# Mutations in an antibody Fv against xylan 1,4-beta-xylosidase

The target is xylan 1,4-beta-xylosidase, represented by this sequence: MEPTKFKLTRDVTRDECLWLDADIAAGTIVYSYSGYTYGCIGPGGRAVTLERDGPFVELPRNALGDATIPSE

The starting Fv, with heavy (HC) and light (LC) chains each numbered sequentially, is: VH: EVQLVQSGAEVKKPGASVKVSCKASGYTFKFLGIHWVRQAPGQGLEWIGGISRYYGTAVYRRKFQGRVTMTADTSTSTVYMELSSLRSEDTAVYYCARDGGPKGFDVWGQGTLVTVSS VL: DVQVTQSPSSLSASVGDRVTITCRSSQSLLDSDGRNFLSWYLHKPGKAPQLLIYEASRRASGVPDRFSGSGSGTDFTLTISSLQPEDFATYYCMQYPSEEFTFGQGTKVEIK

This is the structural model for those sequences.
């Protein structure tokens, strides 16, 4: 089973999310992560990974599009 | 390359406190958590707690609640673990480890021996 | 709290043997994204623990093919297909999706 994916609908910048290493461009595909997190963003945040197995980052939920499910 | 380098061995008396440092390099410290795990002589690995530097949020194992404090210094990419009211059973090697998310604890420090003796 | 229990606590084996270690969780470690939050570590005295397997079955970078993990939910297995001299160590499983991270009690693999 592959993790749920999201596609960013807008850029997320380090100005908005000071914990990021770099800005993340609109259109970037990210993977859902439901493990333990550190609450960098309150209730409006979502943990994701930029690579299937990479470290997680927390992004604003409103920057994530609808969940993208692999075609079946 | 991601590296975690810990401070040197400590010898303490019962009732004292110890503060162990863990300096991270090779990645942005801001969004990855650092956890502390110890191993006492003849015992297994024991998770103590973890902290994310950016918001200073820490979670401690209930057994250590009230005796452990974890802090971070973003300017030096260093996390600290302070354990107070030391007892002889706190003698252990203390490790810091990076939270790799899906990968669990993927990078570990070299360990710091803390000896608590009269 | 989620507890994980390893079996056996210790074993004796020879170079070349197949070794199997099990880990049982008190709660399912399978999440809604299909990830099993169970990892395996190798630990030798005087050295830092080393990640071997994550998400129950995925080998960490640089880990030899003789190490494999399997299982889902509550029951997990680490297999070493052909034990090498450097594999004599203590092995730990760890669960990591919950509020507290927990290690199994360890399995010591000793030279027969």
């Amino acid at each position: 089973m592959e993790p749920t994916k999201f596609k960013l609908t807008r850029d997320v910048t380090r100005d908005e999310c000071l914990w990021l290493d770099a800005d993340i461009a609109a259109g970037t595909i990210v993977y859902s992560y439901s493990g333990y997190t550190y609450g960098c963003i309150g209730p409006g945040g979502r943990a994701v990974t930029l690579e299937r197995d990479g470290p997680f980052v927390e992004l604003p939920r409103n920057a994530l599009g609808d969940a993208t499910i692999p075609s079946e | 390359e991601v590296q975690l380098v810990q401070s040197g061995a400590e010898v303490k008396k019962p009732g004292a406190s110890v503060k162990v440092s863990c300096k991270a390099s090779g990645y942005t410290f801001k969004f990855l958590g650092i956890h502390w795990v110890r191993q006492a002589p003849g015992q297994g690995l024991e998770w103590i707690g973890g902290i994310s530097r950016y918001y200073g949020t820490a979670v401690y194992r209930r057994k250590f609640q009230g005796r452990v404090t974890m802090t971070a210094d973003t300017s030096t990419s260093t996390v600290y673990m302070e354990l107070s009211s030391l007892r002889s059973e706190d003698t252990a090697v203390y490790y810091c480890a990076r939270d790799g998310g899906p990968k669990g604890f993927d990078v570990w420090g070299q360990g710091t021996l803390v000896t608590v003796s009269s | 709290d989620v507890q994980v229990t390893q079996s056996p606590s210790s074993l004796s084996a020879s170079v070349g043997d197949r070794v199997t270690i099990t880990c049982r969780s008190s709660q399912s470690l399978l999440d809604s994204d299909g990830r099993n939050f169970l990892s395996w570590y190798l630990h030798k005295p005087g050295k830092a623990p080393q990640l071997l397997i994550y998400e129950a079955s995925r080998r960490a970078s640089g880990v030899p093919d003789r190490f494999s993990g399997s299982g889902s939910g509550t029951d997990f297995t680490l297999t070493i297909s052909s034990l090498q001299p450097e594999d004599f160590a203590t092995y730990y499983c760890m669960q990591y999706p919950s509020e507290e991270f927990t290690f199994g009690q360890g399995t010591k693999v000793e030279i027969k």

All structures and binding outcomes here are computational estimates, and none has been measured.

## HC Tyr55Glu, HC Thr57Asp and LC Asp33Asn

In the starting design, which is the first baseline, HC Tyr55 rests against target Trp19 and Cys40, and HC Thr57 grazes target Tyr38. LC Asp33 contacts target Pro3 and hydrogen-bonds to target Ser32. Mutating all three gives a far poorer predicted binder, so the baseline stays. No reliable pose emerges, though exchanging an aromatic ring for a carboxylate plausibly costs nonpolar contact.

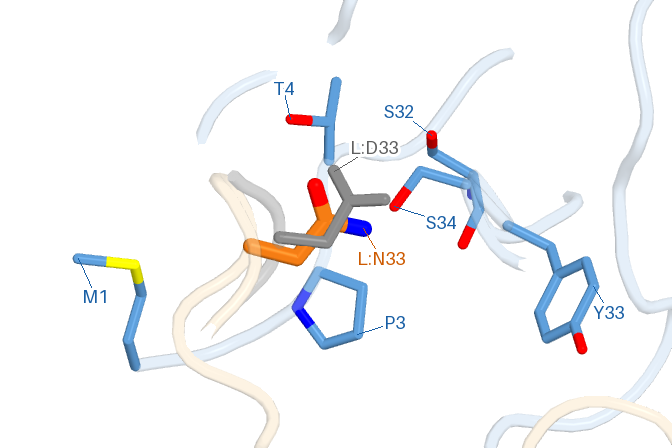
LC Asp33Asn overlaid on the baseline pose, with the old side chain gray, the new one orange, and target residues including Pro3, Ser32 and Ser34 blue. The close-ups each come from a single predicted structure, whose polar contacts are dashed; the text counts only contacts that most of the models share.

## HC Gly33Val, LC Asp33Ile and LC Arg35Trp

HC Gly33 lightly touches target Tyr38, while LC Asp33 and LC Arg35 both contact target Pro3 and hydrogen-bond to target Ser32. The predicted loss is large, and the candidate is dropped. Its placement is uncertain, but bulky hydrophobic groups probably suit this polar LC loop poorly.

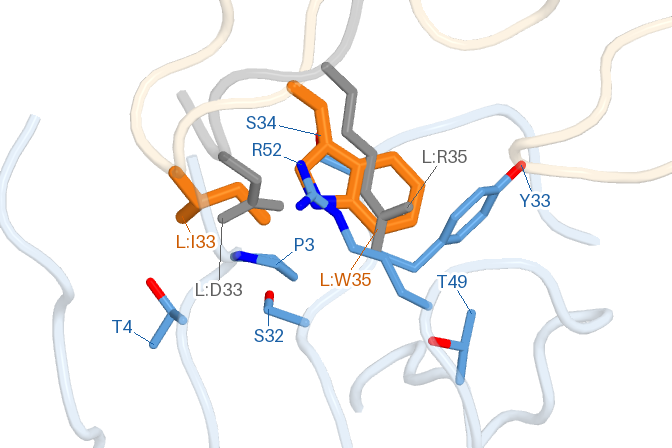
LC Asp33Ile and LC Arg35Trp beside target Pro3, Ser32 and Arg52.

## HC Tyr54Leu and HC Pro102Arg

HC Tyr54 lies against target Leu18 and Trp19, and HC Pro102 against target Tyr33, Thr49 and Asp53. These mutations are predicted to weaken binding greatly and are not kept. The complex cannot be modelled with confidence. Arginine may fit badly where compact proline sat, or the missing tyrosine ring may matter.

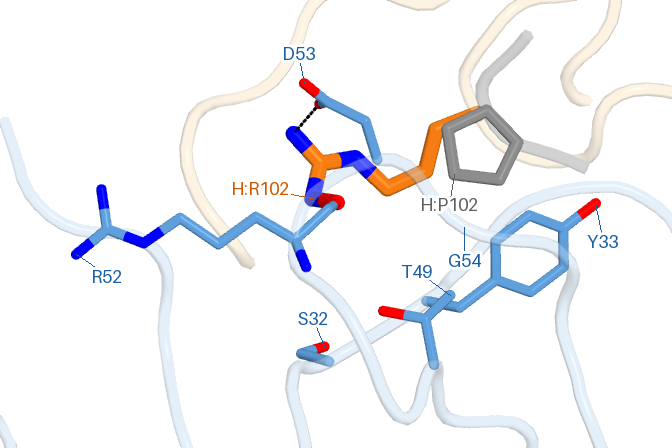
HC Pro102Arg among target Tyr33, Thr49 and Asp53.

## HC Asp99Met and LC Arg35Leu

HC Asp99 touches and hydrogen-bonds to target Tyr38, and LC Arg35 bonds to the backbone of target Ser32. This candidate is a much poorer predicted binder, leaving the baseline in place. It has no dependable pose, but neither new side chain can reproduce the old hydrogen bond, which is a likely cost.

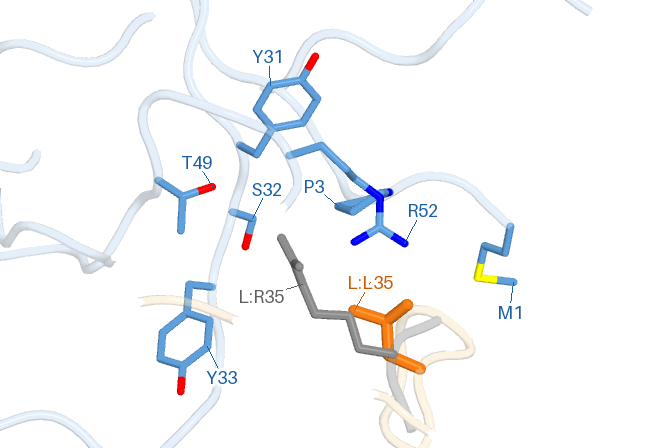
LC Arg35Leu overlaid on the baseline pose near target Pro3, Ser32 and Arg52.

## HC Gly100Leu, LC Asp33Asn and LC Phe101Pro

HC Gly100 skims target Asp53, Gly54 and Pro55, LC Asp33 bonds to target Ser32, and LC Phe101 leans on target Tyr36. A large predicted loss rules the candidate out. Its contacts are unresolved, although removing a glycine and adding a proline could distort the third binding loop of each chain.

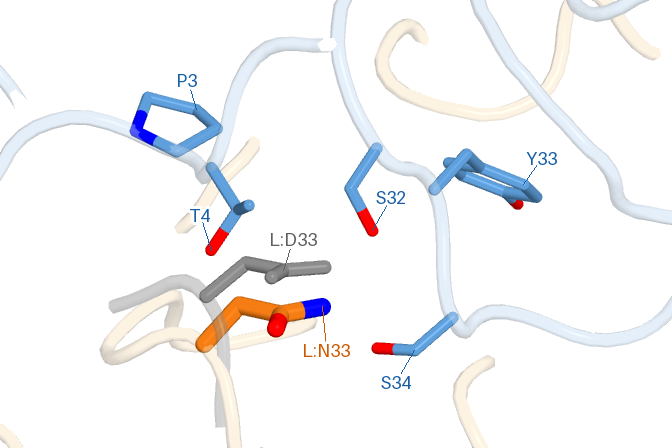
LC Asp33Asn overlaid on the baseline pose near target Thr4, Ser32 and Ser34.

## HC Thr57Asn and LC Phe37Glu

HC Thr57 has only marginal contact with target Tyr38, whereas LC Phe37 sits against target Tyr33 and Gly35. Predicted binding is essentially unchanged, and the baseline is retained. HC Asn57 hydrogen-bonds to the backbone of target Tyr38, and LC Asp33 gains bonds to target Ser34, but LC Glu37 finds no stable partner. The added bonds may offset the lost aromatic packing.

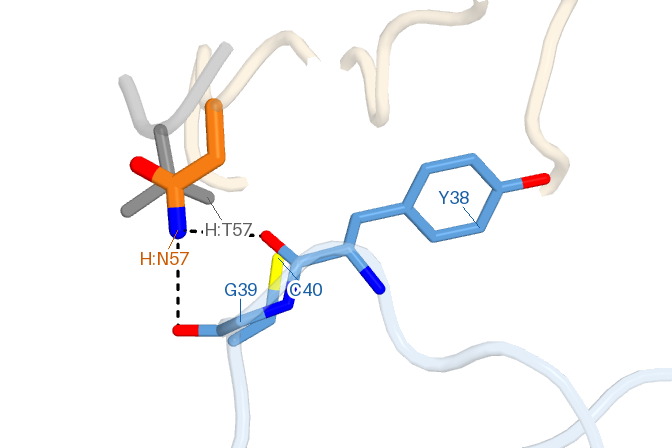
HC Thr57Asn beside target Tyr38, Gly39 and Cys40.

## HC Leu32Asn, HC Ser52Asp and LC Ser32Thr

HC Leu32 contacts target Pro55, HC Ser52 contacts target Tyr38, and LC Ser32 brushes target Met1. The candidate is a comparable predicted binder and does not replace the baseline. HC Asp52 still meets target Tyr38, HC Asn32 only grazes target Pro55, and LC Thr32 brushes target Ser34. Elsewhere, HC Tyr54 and HC Tyr55 lose target Leu18 and Trp19 respectively, while LC Arg58 gains packing against target Arg52, perhaps in compensation.

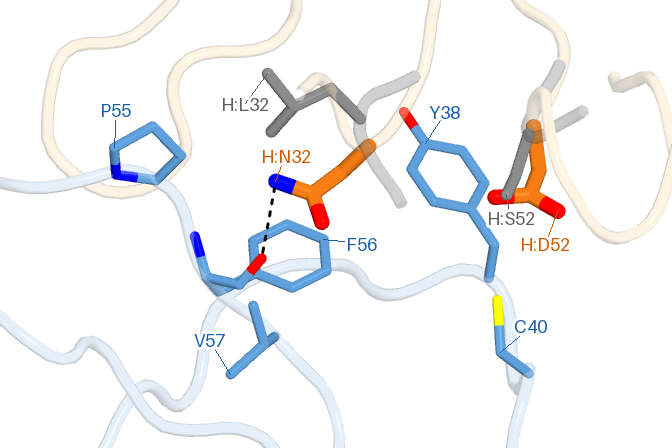
HC Leu32Asn and HC Ser52Asp with target Tyr38, Cys40 and Pro55.

## HC Ile51Trp, HC Asp99Ser and LC Arg35Ser

HC Ile51 just reaches target Tyr38, to which HC Asp99 hydrogen-bonds, and LC Arg35 engages target Pro3 and Ser32. Binding is predicted to weaken sharply, so the baseline stands. No trustworthy pose is available. The serines may be too short to preserve the bonds, and tryptophan may crowd its surroundings.

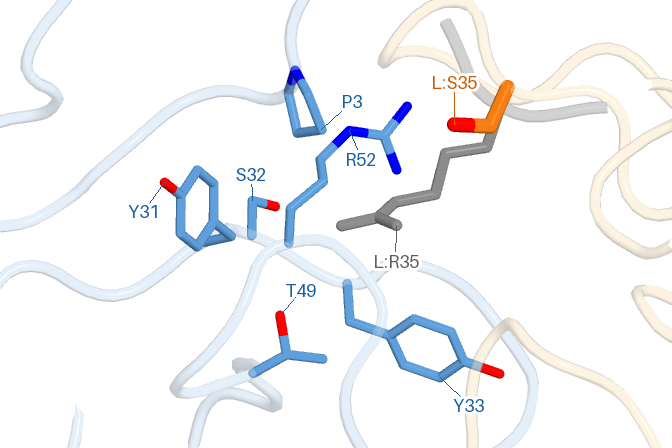
LC Arg35Ser overlaid on the baseline pose near target Pro3, Ser32 and Arg52.

## HC Thr57Ser, HC Gly100Arg and LC Phe37Met

HC Thr57 grazes target Tyr38, HC Gly100 skims target Asp53 to Pro55, and LC Phe37 lies on target Tyr33 and Gly35. The result is a predicted loss, and the mutations are discarded. The new geometry is uncertain. Since both leucine and arginine at HC position 100 accompany losses, space there may be limited.

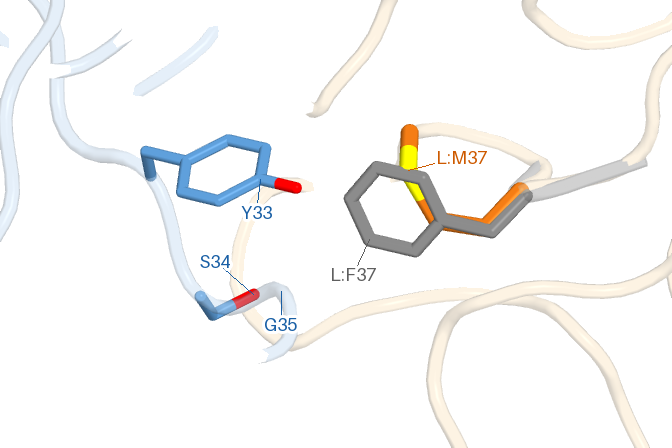
LC Phe37Met overlaid on the baseline pose by target Tyr33, Ser34 and Gly35.

## HC Tyr55Phe and HC Thr57Asn

Within the second HC binding loop, Tyr55 contacts target Trp19 and Cys40, and Thr57 scarcely reaches target Tyr38. This candidate is a better predicted binder and becomes the baseline. HC Phe55 retains only the target Cys40 contact, while HC Asn57 packs against target Tyr38 and bonds to its backbone. HC His35 also gains packing on that tyrosine and HC Phe29 on target Pro55, although some packing on target Asp21 disappears. The asparagine amide plausibly helps by reaching farther than threonine, but neither mutation is tested alone.

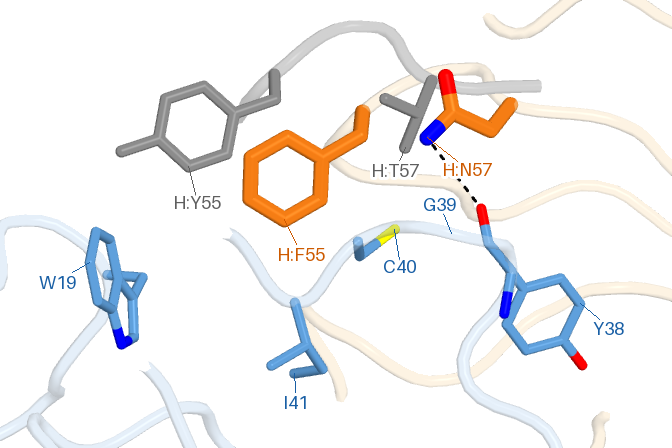
HC Tyr55Phe and HC Thr57Asn with target Trp19, Tyr38 and Cys40.

## HC Phe29Tyr, HC Arg53Met and HC Asp99Asn

HC Phe29 rests on target Pro55, HC Arg53 has no consistent target contact, and HC Asp99 hydrogen-bonds to target Tyr38. Together the mutations are predicted to strengthen binding greatly, and all three enter the baseline. HC Tyr29 and HC Asn99 keep the same partners, HC Met53 still has none, and HC Leu32 loses its packing on target Pro55. The contacts therefore do not explain the gain. One possibility is that a neutral amide is easier to bury beside target Tyr38 than a carboxylate.

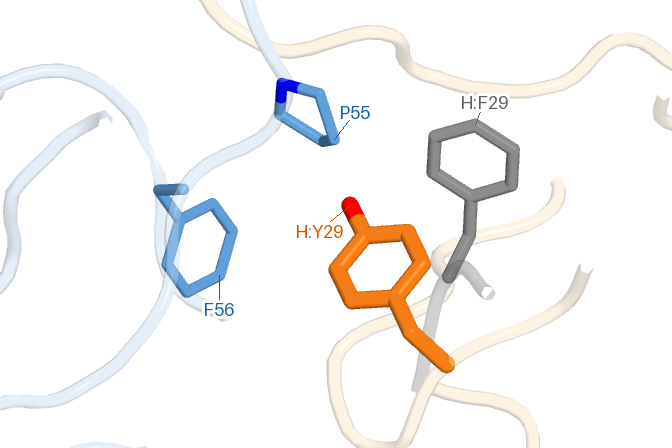
HC Phe29Tyr near target Pro55 and Phe56, with the previous binder overlaid on the new pose.

## LC Arg35Tyr and LC Phe101Ile

LC Arg35 now contacts target Pro3 and bonds to the backbones of target Ser32 and Arg52, despite the latter's like charge. LC Phe101 lies against target Tyr36. The candidate shows a large predicted loss and is set aside. LC Ile101 still meets target Tyr36, while LC Tyr35 touches target Met1 and Pro3 without forming either backbone bond. LC Arg58 also loses its salt bridge to target Asp53, suggesting that new packing cannot replace these polar interactions.

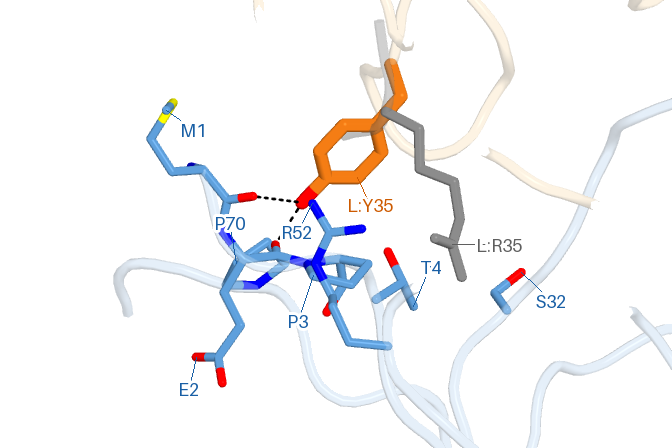
LC Arg35Tyr among target Met1, Pro3, Ser32 and Arg52.

## LC Pro97Leu and LC Phe101His

LC Pro97 lightly touches target Ser34, Gly35 and Tyr36, the last of which also supports LC Phe101. This pair yields a poorer predicted binder, and the baseline holds. LC Leu97 remains peripheral, LC His101 only grazes target Tyr36, and LC Asp31 loses its hydrogen bond to target Ser34. The smaller, more polar histidine may pack less well, and replacing proline may shift the neighbouring loops.

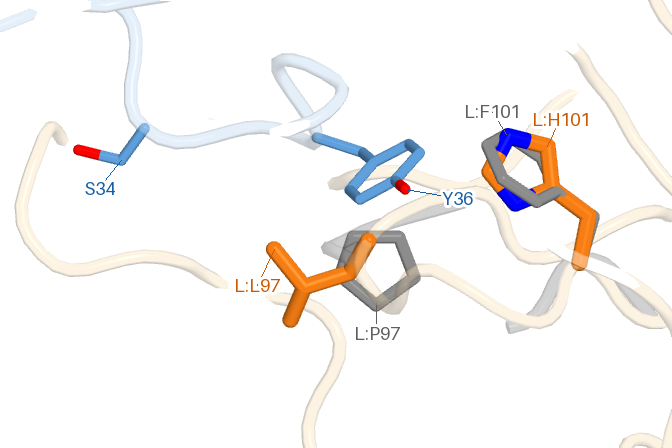
LC Pro97Leu and LC Phe101His beside target Ser34 and Tyr36.

## HC Val59Leu, LC Asp33Asn and LC Glu99Tyr

HC Val59 and LC Glu99 both contact target Tyr36, while LC Asp33 hydrogen-bonds to target Thr4, Ser32 and Ser34. The mutations are predicted to weaken binding substantially and are not adopted. HC Leu59 preserves its contact, but LC Tyr99 has no lasting one. LC Asn33 bonds to target Thr4 and Ser32 but no longer to target Ser34. A carboxylate probably accepts this cluster of bonds better than an amide, although the lost LC Glu99 contact may also contribute.

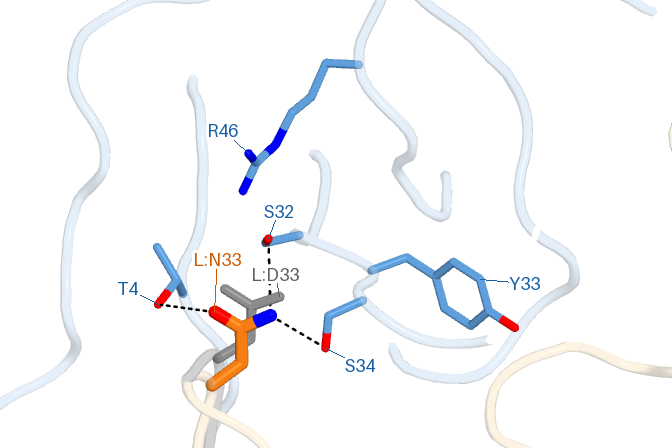
LC Asp33Asn with target Thr4, Ser32 and Ser34.

## HC Asn57Val and HC Asn99Ser

Both asparagines hydrogen-bond to target Tyr38, with HC Asn57 engaging its backbone. Replacing them brings a large predicted loss, so the baseline is kept. HC Val57 contacts target Cys40 instead, and HC Ser99 hardly reaches target Tyr38. Both bonds vanish, presumably because valine lacks a polar side chain and serine is too short.

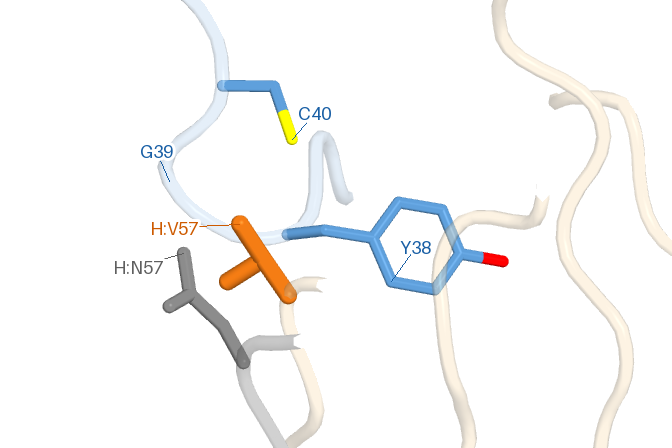
HC Asn57Val beside target Tyr38, Gly39 and Cys40.

## HC Phe29Tyr, Arg53Met, Tyr55Phe, Thr57Asn and Asp99Asn combined

The best design overall carries these five HC mutations and an unchanged LC. It is a far better predicted binder than the starting Fv, with a confidently modelled interface.

Its sequence is: VH: EVQLVQSGAEVKKPGASVKVSCKASGYTYKFLGIHWVRQAPGQGLEWIGGISMYFGNAVYRRKFQGRVTMTADTSTSTVYMELSSLRSEDTAVYYCARNGGPKGFDVWGQGTLVTVSS VL: DVQVTQSPSSLSASVGDRVTITCRSSQSLLDSDGRNFLSWYLHKPGKAPQLLIYEASRRASGVPDRFSGSGSGTDFTLTISSLQPEDFATYYCMQYPSEEFTFGQGTKVEIK

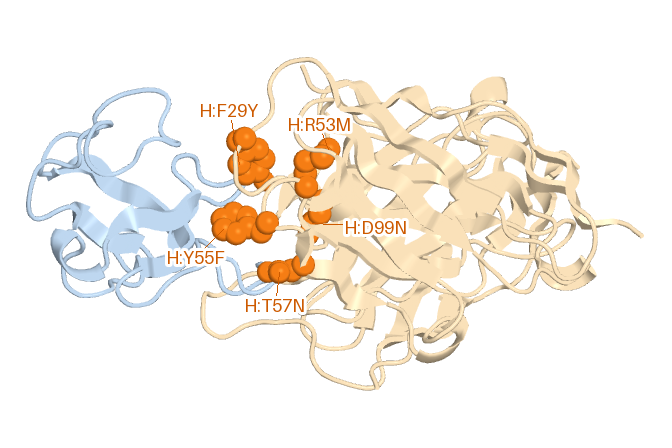
The whole final complex, with the target pale blue, the binder pale orange, and side chains that differ from the start as orange spheres.

## What the predictions favor for this target

The predictions favor neutral hydrogen-bonding partners for target Tyr38, supplied by HC Asn57 and HC Asn99 alongside HC His35. Ring side chains provide much of the surrounding packing: HC Tyr29 on target Pro55, HC Phe31 on target Trp19 and Phe56, HC Phe55 on target Cys40, HC Pro102 on target Tyr33, and LC Phe101 on target Tyr36.

On the LC, they favor retaining charged side chains. LC Asp31 and Asp33 serve the hydroxyl-rich patch of target Thr4, Ser32 and Ser34, LC Arg35 bonds to the target backbone, and LC Glu55 and Arg58 pair with target Arg52 and Asp53 respectively.

They disfavor replacing LC Asp33 or Arg35, enlarging HC Gly100, exchanging LC Phe101, or placing serine or methionine at HC position 99. Because every candidate combines mutations, these preferences are inferred from recurring patterns and modelled contacts rather than from isolated effects.